# Antibody swaps against an Ignicoccus thioredoxin domain-containing protein

Target sequence: MITSYEEFEEKIKEGVSVVVFTAEWVPASKRLVEKLVEYLENFKVKVIEVDVAMAPRVMSEERVFIIPTVKVYLNGKVVITQEDTTGNVAVDAEHLRRALKEVMKRKGVPLR

Starting antibody, numbered sequentially along each chain: VH: EVQLVQSGAEVKKPGESLKISCKGSGYTFTNYLLGWVRQMPGEGLEWLGIIFPASSKAKYSPSFQGQVTISVDKSINTAYLHWSSLKASDTAMYFCARNSGPIGPDKASFQWYDPWGQGTLVTVSS VL: EIQMTQSPSTLSASVGDRVTITCRASQSIRDFLAWYQQKPGKAPKLLIYKASTLQSGVPSRFSASGSGTEFTLTISGLQPDDFATYYCQQESFVGGAFGQGTKVEIK

Every structure and every verdict on binding here comes from a prediction, not a measurement.

## VH phenylalanine 110 to arginine, VL arginine 30 to asparagine

What comes of these swaps in CDR-H3 and CDR-L1? Computed binding drops sharply, and the starting design stays. VH Phe110 lies against target Val64 and Phe65, while VL Arg30 touches Phe65 and forms a salt bridge with target Glu83. The candidate has no reliable pose, so neither swap can be singled out.

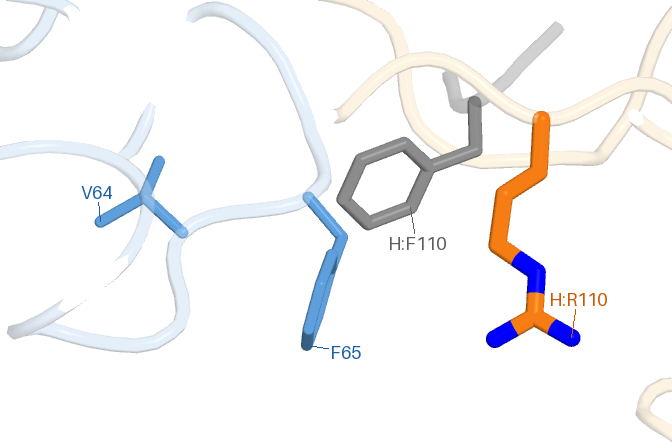
VH phenylalanine 110 to arginine beside target Val64 and Phe65, with old side chains gray, new ones orange and the target blue. Throughout, dashed lines are the polar contacts of just the one model drawn; a bond that most other predictions lack is treated as absent in the text.

## VH isoleucine 103 to tryptophan, VH alanine 108 to tyrosine

How does CDR-H3 take two aromatic rings? The calculation disfavors the pair, which is dropped. VH Tyr108 keeps alanine's backbone hydrogen bond to target Ile67 and adds contact with target Trp25 and Val26. VH Trp103, however, loses isoleucine's hold on Trp25, perhaps because the rings compete for space.

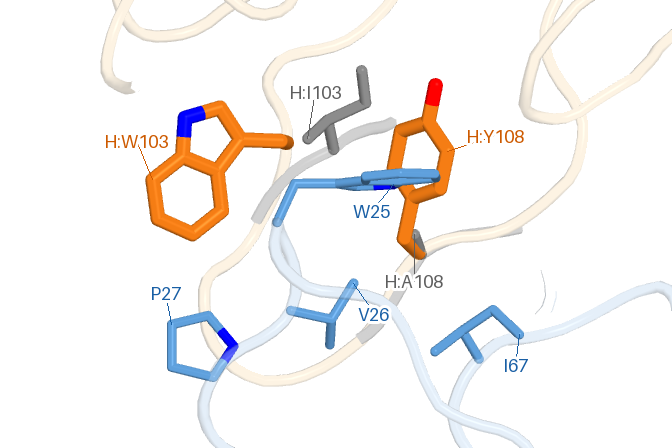
VH isoleucine 103 to tryptophan and alanine 108 to tyrosine, with target Trp25, Val26 and Ile67.

## VH phenylalanine 110 to isoleucine

What does a branched side chain do here in CDR-H3? The candidate is expected to be a stronger binder and becomes the best design so far. VH Ile110 gives up target Val64 but keeps both the packing and the backbone hydrogen bond with Phe65, so a ring seems unnecessary. Nearby, VL Ser28 and Arg30 reach target Arg63, the Glu83 salt bridge opens, and VH Lys107 moves its hydrogen bond from target Glu83 to Thr85.

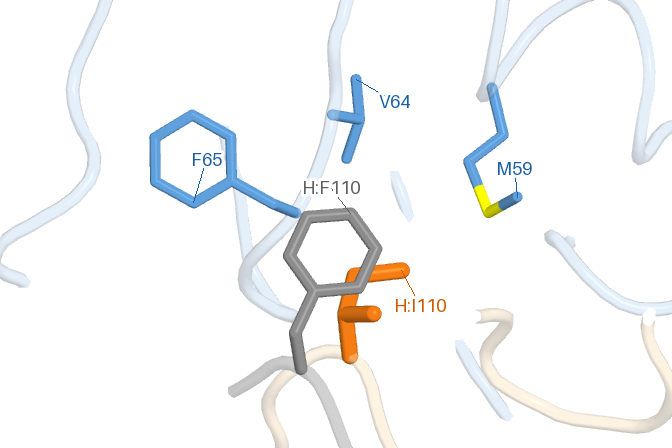
VH phenylalanine 110 to isoleucine, with target Met59, Val64 and Phe65.

## VL glutamine 90 to proline

What about proline in CDR-L3? It is predicted to be harmful and is not kept. VL Gln90 only grazes target Ser60, and proline makes no lasting contact. VL Ser28 also loses its hydrogen bond to target Arg63, suggesting that proline's constrained backbone disturbs the neighboring loop.

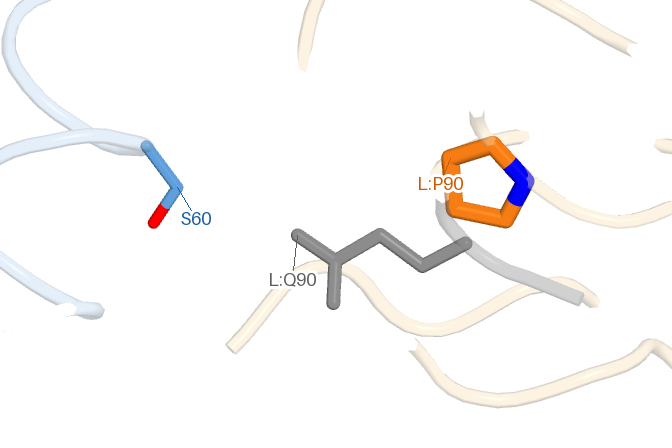
VL glutamine 90 to proline, with target Ser60.

## VH isoleucine 110 to proline, VL serine 92 to glycine

How do proline in CDR-H3 and glycine in CDR-L3 fare together? Computed binding goes up, and both carry forward. VH Pro110 still rests on target Phe65 but, lacking an amide hydrogen, forfeits the backbone bond. VL Gly92 sheds a faint contact with target Met59. VL Arg30 and VH Lys107 return to target Glu83 as the Arg63 contacts disappear. A better loop shape could explain the gain, though neither swap is isolated.

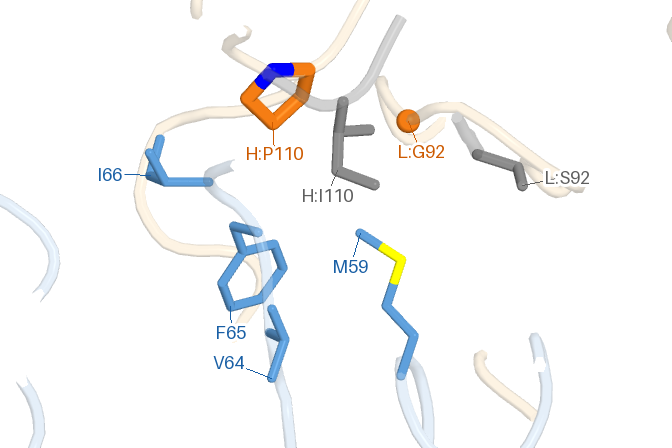
VH isoleucine 110 to proline and VL serine 92 to glycine, with target Met59 and Phe65.

## VL arginine 30 to serine, VL phenylalanine 93 to tryptophan

What follows from shrinking a CDR-L1 residue and enlarging one in CDR-L3? A much weaker binder is expected, so both are discarded. VL Ser30 loses target Phe65 and the Glu83 salt bridge. VL Trp93 keeps target Met59 and Ile67, and trades Trp25 for Val52, Phe65 and Ile66. Touching more residues apparently fails to compensate, or the bulk itself does harm.

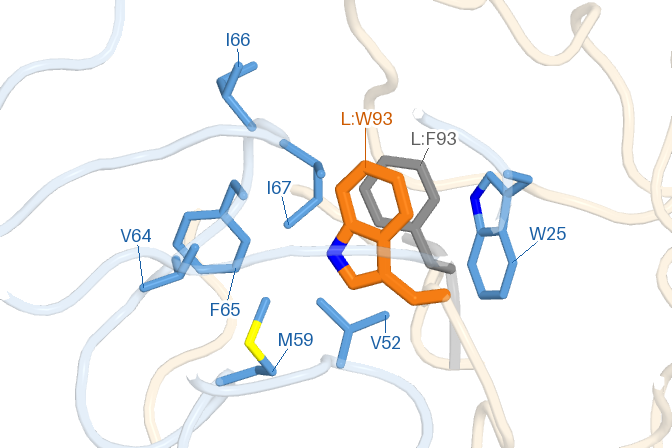
VL phenylalanine 93 to tryptophan, with target Trp25, Met59, Phe65 and Ile67.

## VH aspartate 106 to threonine, VL phenylalanine 93 to leucine

Do these swaps in CDR-H3 and CDR-L3 suit the target? They are predicted to stabilize the complex, and both join the best design so far. VH Thr106 adds target Ala28 to aspartate's contact with Gly87. VL Leu93 leaves target Trp25 and Met59 to settle on Phe65 and Ile67. Several contacts elsewhere vanish, including VH Leu33 with Trp25, so fit may matter more than the extent of contact.

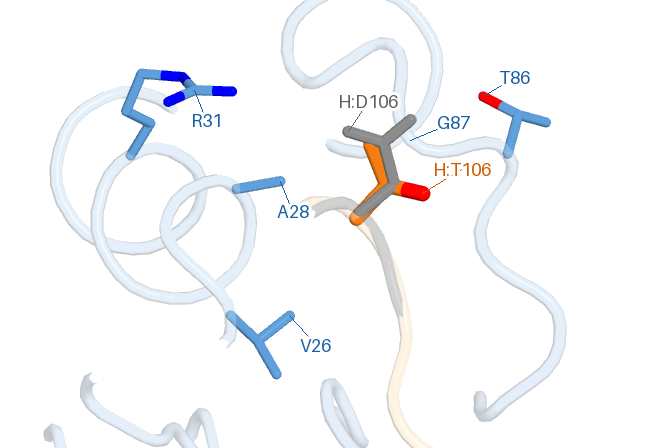
VH aspartate 106 to threonine, with target Ala28 and Gly87.

## VH proline 105 to leucine, VL arginine 30 to lysine

Are these CDR-H3 and CDR-L1 residues interchangeable with their replacements? The calculation strongly disfavors the candidate, and it is set aside. VH Pro105 has a backbone hydrogen bond with target Ala28, and VL Arg30 meets Phe65 and Glu83. No dependable pose emerges, even though lysine preserves the charge. Proline's rigidity or arginine's flat tip may be needed.

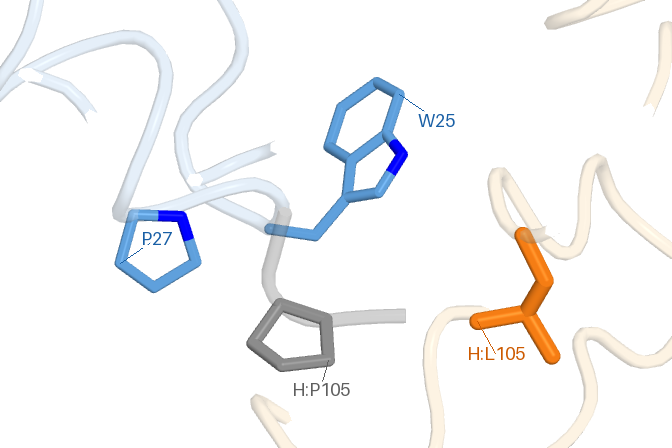
VH proline 105 to leucine, overlaid on the earlier pose near target Trp25 and Pro27.

## VH threonine 106 to aspartate, VH lysine 107 to isoleucine

What happens when these CDR-H3 neighbors change together? Computed binding is about level, and the best design so far stands. VH Asp106 touches target Ala28 and Gly87 just as threonine does. VH Ile107 replaces lysine's packing on target Ile66 with glancing contacts around it. Both positions seem tolerant, unless the effects cancel.

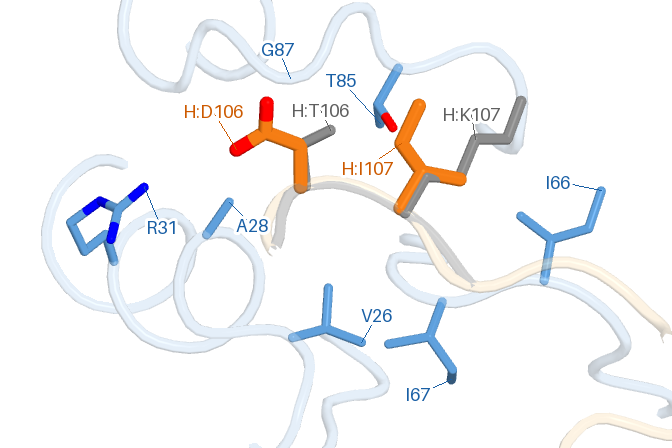
VH threonine 106 to aspartate and lysine 107 to isoleucine, with target Ala28, Ile66 and Gly87.

## VL glutamine 27 to glutamate, VL leucine 93 to glycine

How does an acid in CDR-L1 combine with glycine in CDR-L3? The pair is predicted to be very harmful and is dropped, with no credible pose found. VL Gln27 hydrogen-bonds to the backbone of target Ser60, and glutamate lacks its side-chain donor. Glycine, meanwhile, removes the side chain covering target Phe65 and Ile67. Either loss could be responsible.

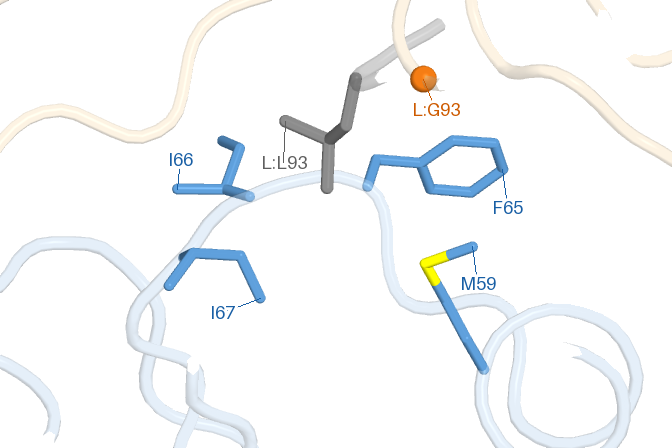
VL leucine 93 to glycine, overlaid on the earlier pose near target Phe65 and Ile67.

## VL phenylalanine 32 to leucine, VL leucine 93 to phenylalanine

What if a ring moves from CDR-L1 to CDR-L3? Computed binding falls steeply, so the exchange is not kept. VL Leu32 still touches target Phe65, and VL Phe93 adds target Val52, Met59 and Ile66 to leucine's contacts. These contacts do not explain the fall, although Phe65 may prefer an aromatic partner at VL 32.

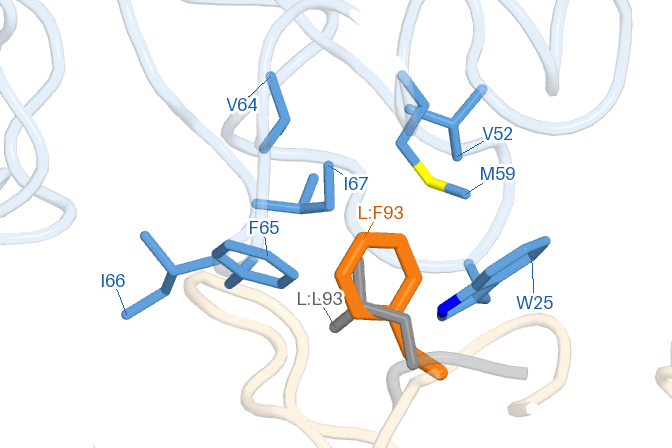
VL leucine 93 to phenylalanine, with target Val52, Met59, Phe65 and Ile67.

## VH phenylalanine 52 to methionine, VL leucine 93 to aspartate

Where do these CDR-H2 and CDR-L3 swaps lead? They are predicted to destabilize the complex greatly and are discarded. The antibody docks differently: VH 52 leaves target Trp25 for Glu24 and Met54, and VL 93 leaves target Phe65 and Ile67 for Ser4 and Tyr5. Burying a charge is costly, so aspartate plausibly contributes, as may the lost ring.

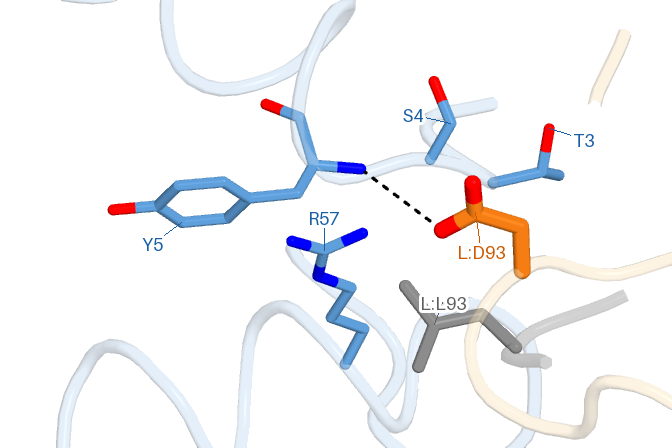
VL leucine 93 to aspartate near target Ser4 and Tyr5, with the old binder overlaid on the new pose.

## VH threonine 106 to serine, VL valine 94 to serine

What do serines in CDR-H3 and CDR-L3 bring? This candidate is expected to be a far weaker binder and goes no further. VH Thr106 sits on target Ala28 and Gly87, and VL Val94 on Trp25, but with serines the pose becomes uncertain. Since VH 106 also accepts aspartate, the nonpolar contact at VL 94 is the likelier loss, though that is not isolated.

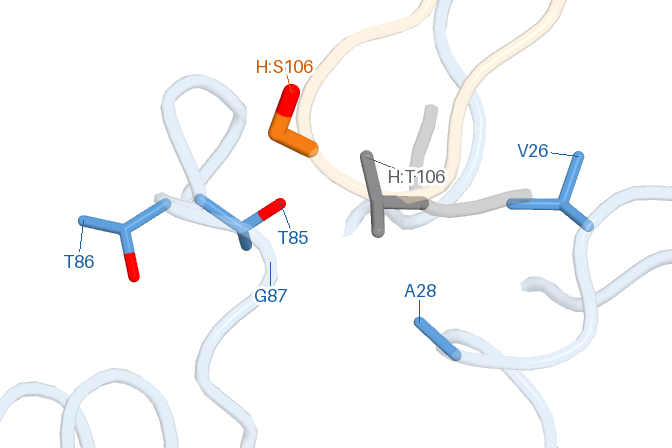
VH threonine 106 to serine, with target Ala28 and Gly87.

## VH lysine 57 to valine, VL phenylalanine 32 to glutamate

How about removing a charge from CDR-H2 and adding one to CDR-L1? The calculation heavily disfavors this, offering no trustworthy pose, and neither swap stays. Valine cannot replace the salt bridge from VH Lys57 to target Glu24. Glutamate is also probably a poor substitute for VL Phe32 against the nonpolar ring of target Phe65.

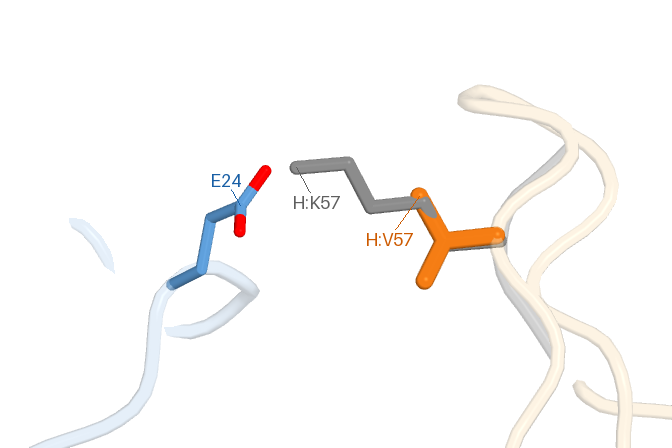
VH lysine 57 to valine, overlaid on the earlier pose near target Glu24.

## VH proline 105 to leucine, VL phenylalanine 32 to tryptophan

What does this CDR-H3 leucine do alongside a larger CDR-L1 ring? Computed binding plunges, and the pair is dropped. Without a reliable pose, the fate of the contacts with target Ala28 and Phe65 is unknown. Both candidates with VH Leu105 fare badly, which casts suspicion on it, but VL Trp32 could also crowd Phe65.

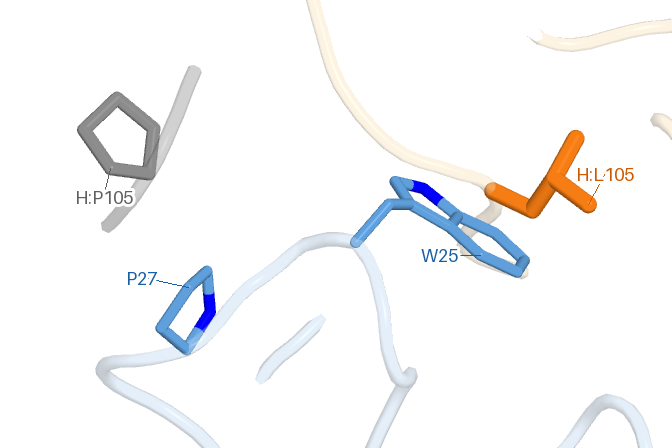
VH proline 105 to leucine, overlaid on the earlier pose beside target Trp25 and Pro27.

## VH glycine 104 to isoleucine, VL isoleucine 29 to tryptophan

Is there room for more bulk in CDR-H3 and CDR-L1? The swaps are predicted to be highly harmful and are left behind, with no convincing pose. VH Gly104 only brushes target Trp25 and Val26, as VL Ile29 does Phe65. Such light contacts explain little; the original residues may instead support their loops' shapes.

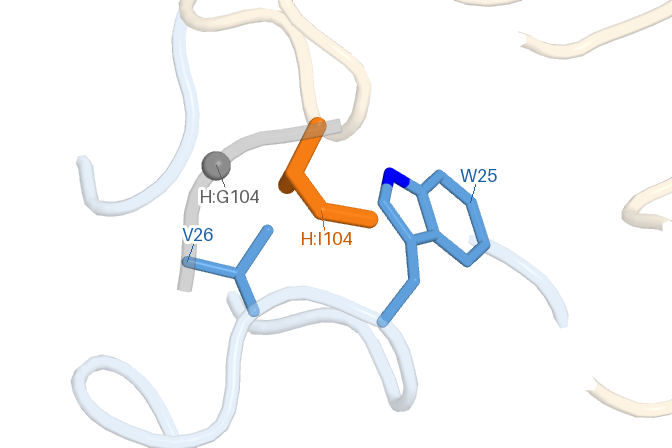
VH glycine 104 to isoleucine, overlaid on the earlier pose near target Trp25 and Val26.

## VH serine 109 to threonine, VL valine 94 to isoleucine

What does one extra carbon each in CDR-H3 and CDR-L3 do? The calculation favors the pair, and both are kept. VH Thr109 still skims target Phe65 but no longer Ile66, while VL Ile94 rests on target Trp25 as valine does. Isoleucine may fill that spot more snugly, but the contacts do not show which swap helps.

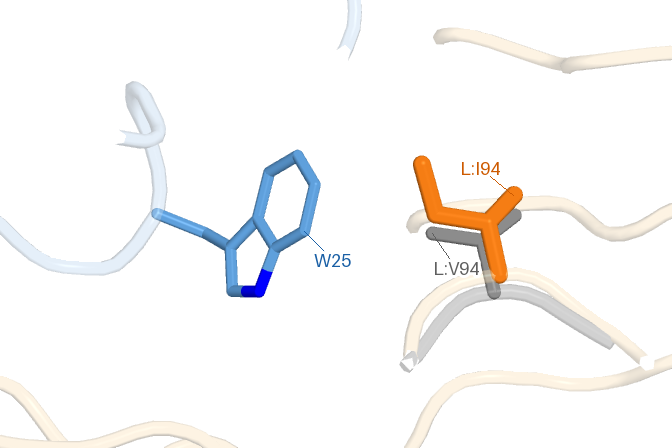
VL valine 94 to isoleucine, with target Trp25.

## What this target wants

That candidate is the best overall and is predicted to bind far better than the start. It carries VH Thr106, Thr109 and Pro110, with VL Gly92, Leu93 and Ile94.

Final sequence: VH: EVQLVQSGAEVKKPGESLKISCKGSGYTFTNYLLGWVRQMPGEGLEWLGIIFPASSKAKYSPSFQGQVTISVDKSINTAYLHWSSLKASDTAMYFCARNSGPIGPTKATPQWYDPWGQGTLVTVSS VL: EIQMTQSPSTLSASVGDRVTITCRASQSIRDFLAWYQQKPGKAPKLLIYKASTLQSGVPSRFSASGSGTEFTLTISGLQPDDFATYYCQQEGLIGGAFGQGTKVEIK

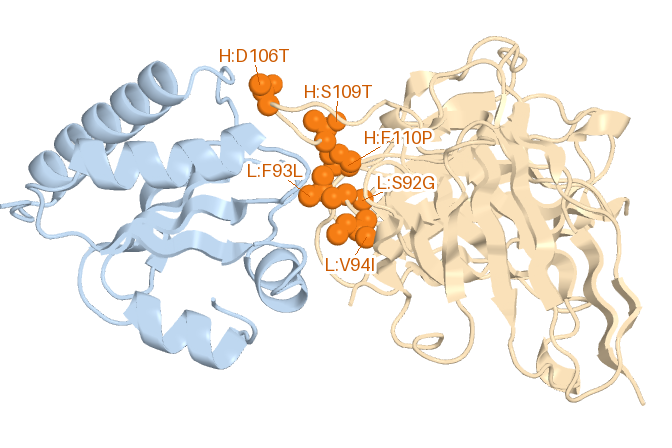
The final complex, with the target pale blue, the binder pale orange and side chains that differ from the start as orange spheres.

The predictions favor nonpolar cover for two target patches. Trp25 takes VH Phe52, VH Ile103 and VL Ile94. The stretch from Phe65 to Ile67 takes aromatic VL Phe32, medium-sized VL Leu93, the long side chain of VH Lys107 and a compact residue at VH 110, where isoleucine and proline both appear in improved designs.

Around these patches, the favored design keeps salt bridges from VH Lys57 to target Glu24 and from VL Arg30 to target Glu83. VL Gln27 hydrogen-bonds to the target backbone at Ser60, while VH Pro105 and Ala108 make backbone bonds with target Ala28 and Ile67.

The calculations argue against charged or very small residues on the nonpolar patches, extra bulk at VH 103 to 105, proline at VL 90, and replacing VL Arg30 or Phe32. Apart from that proline, these warnings come from paired swaps, so the blame on any single position remains an inference.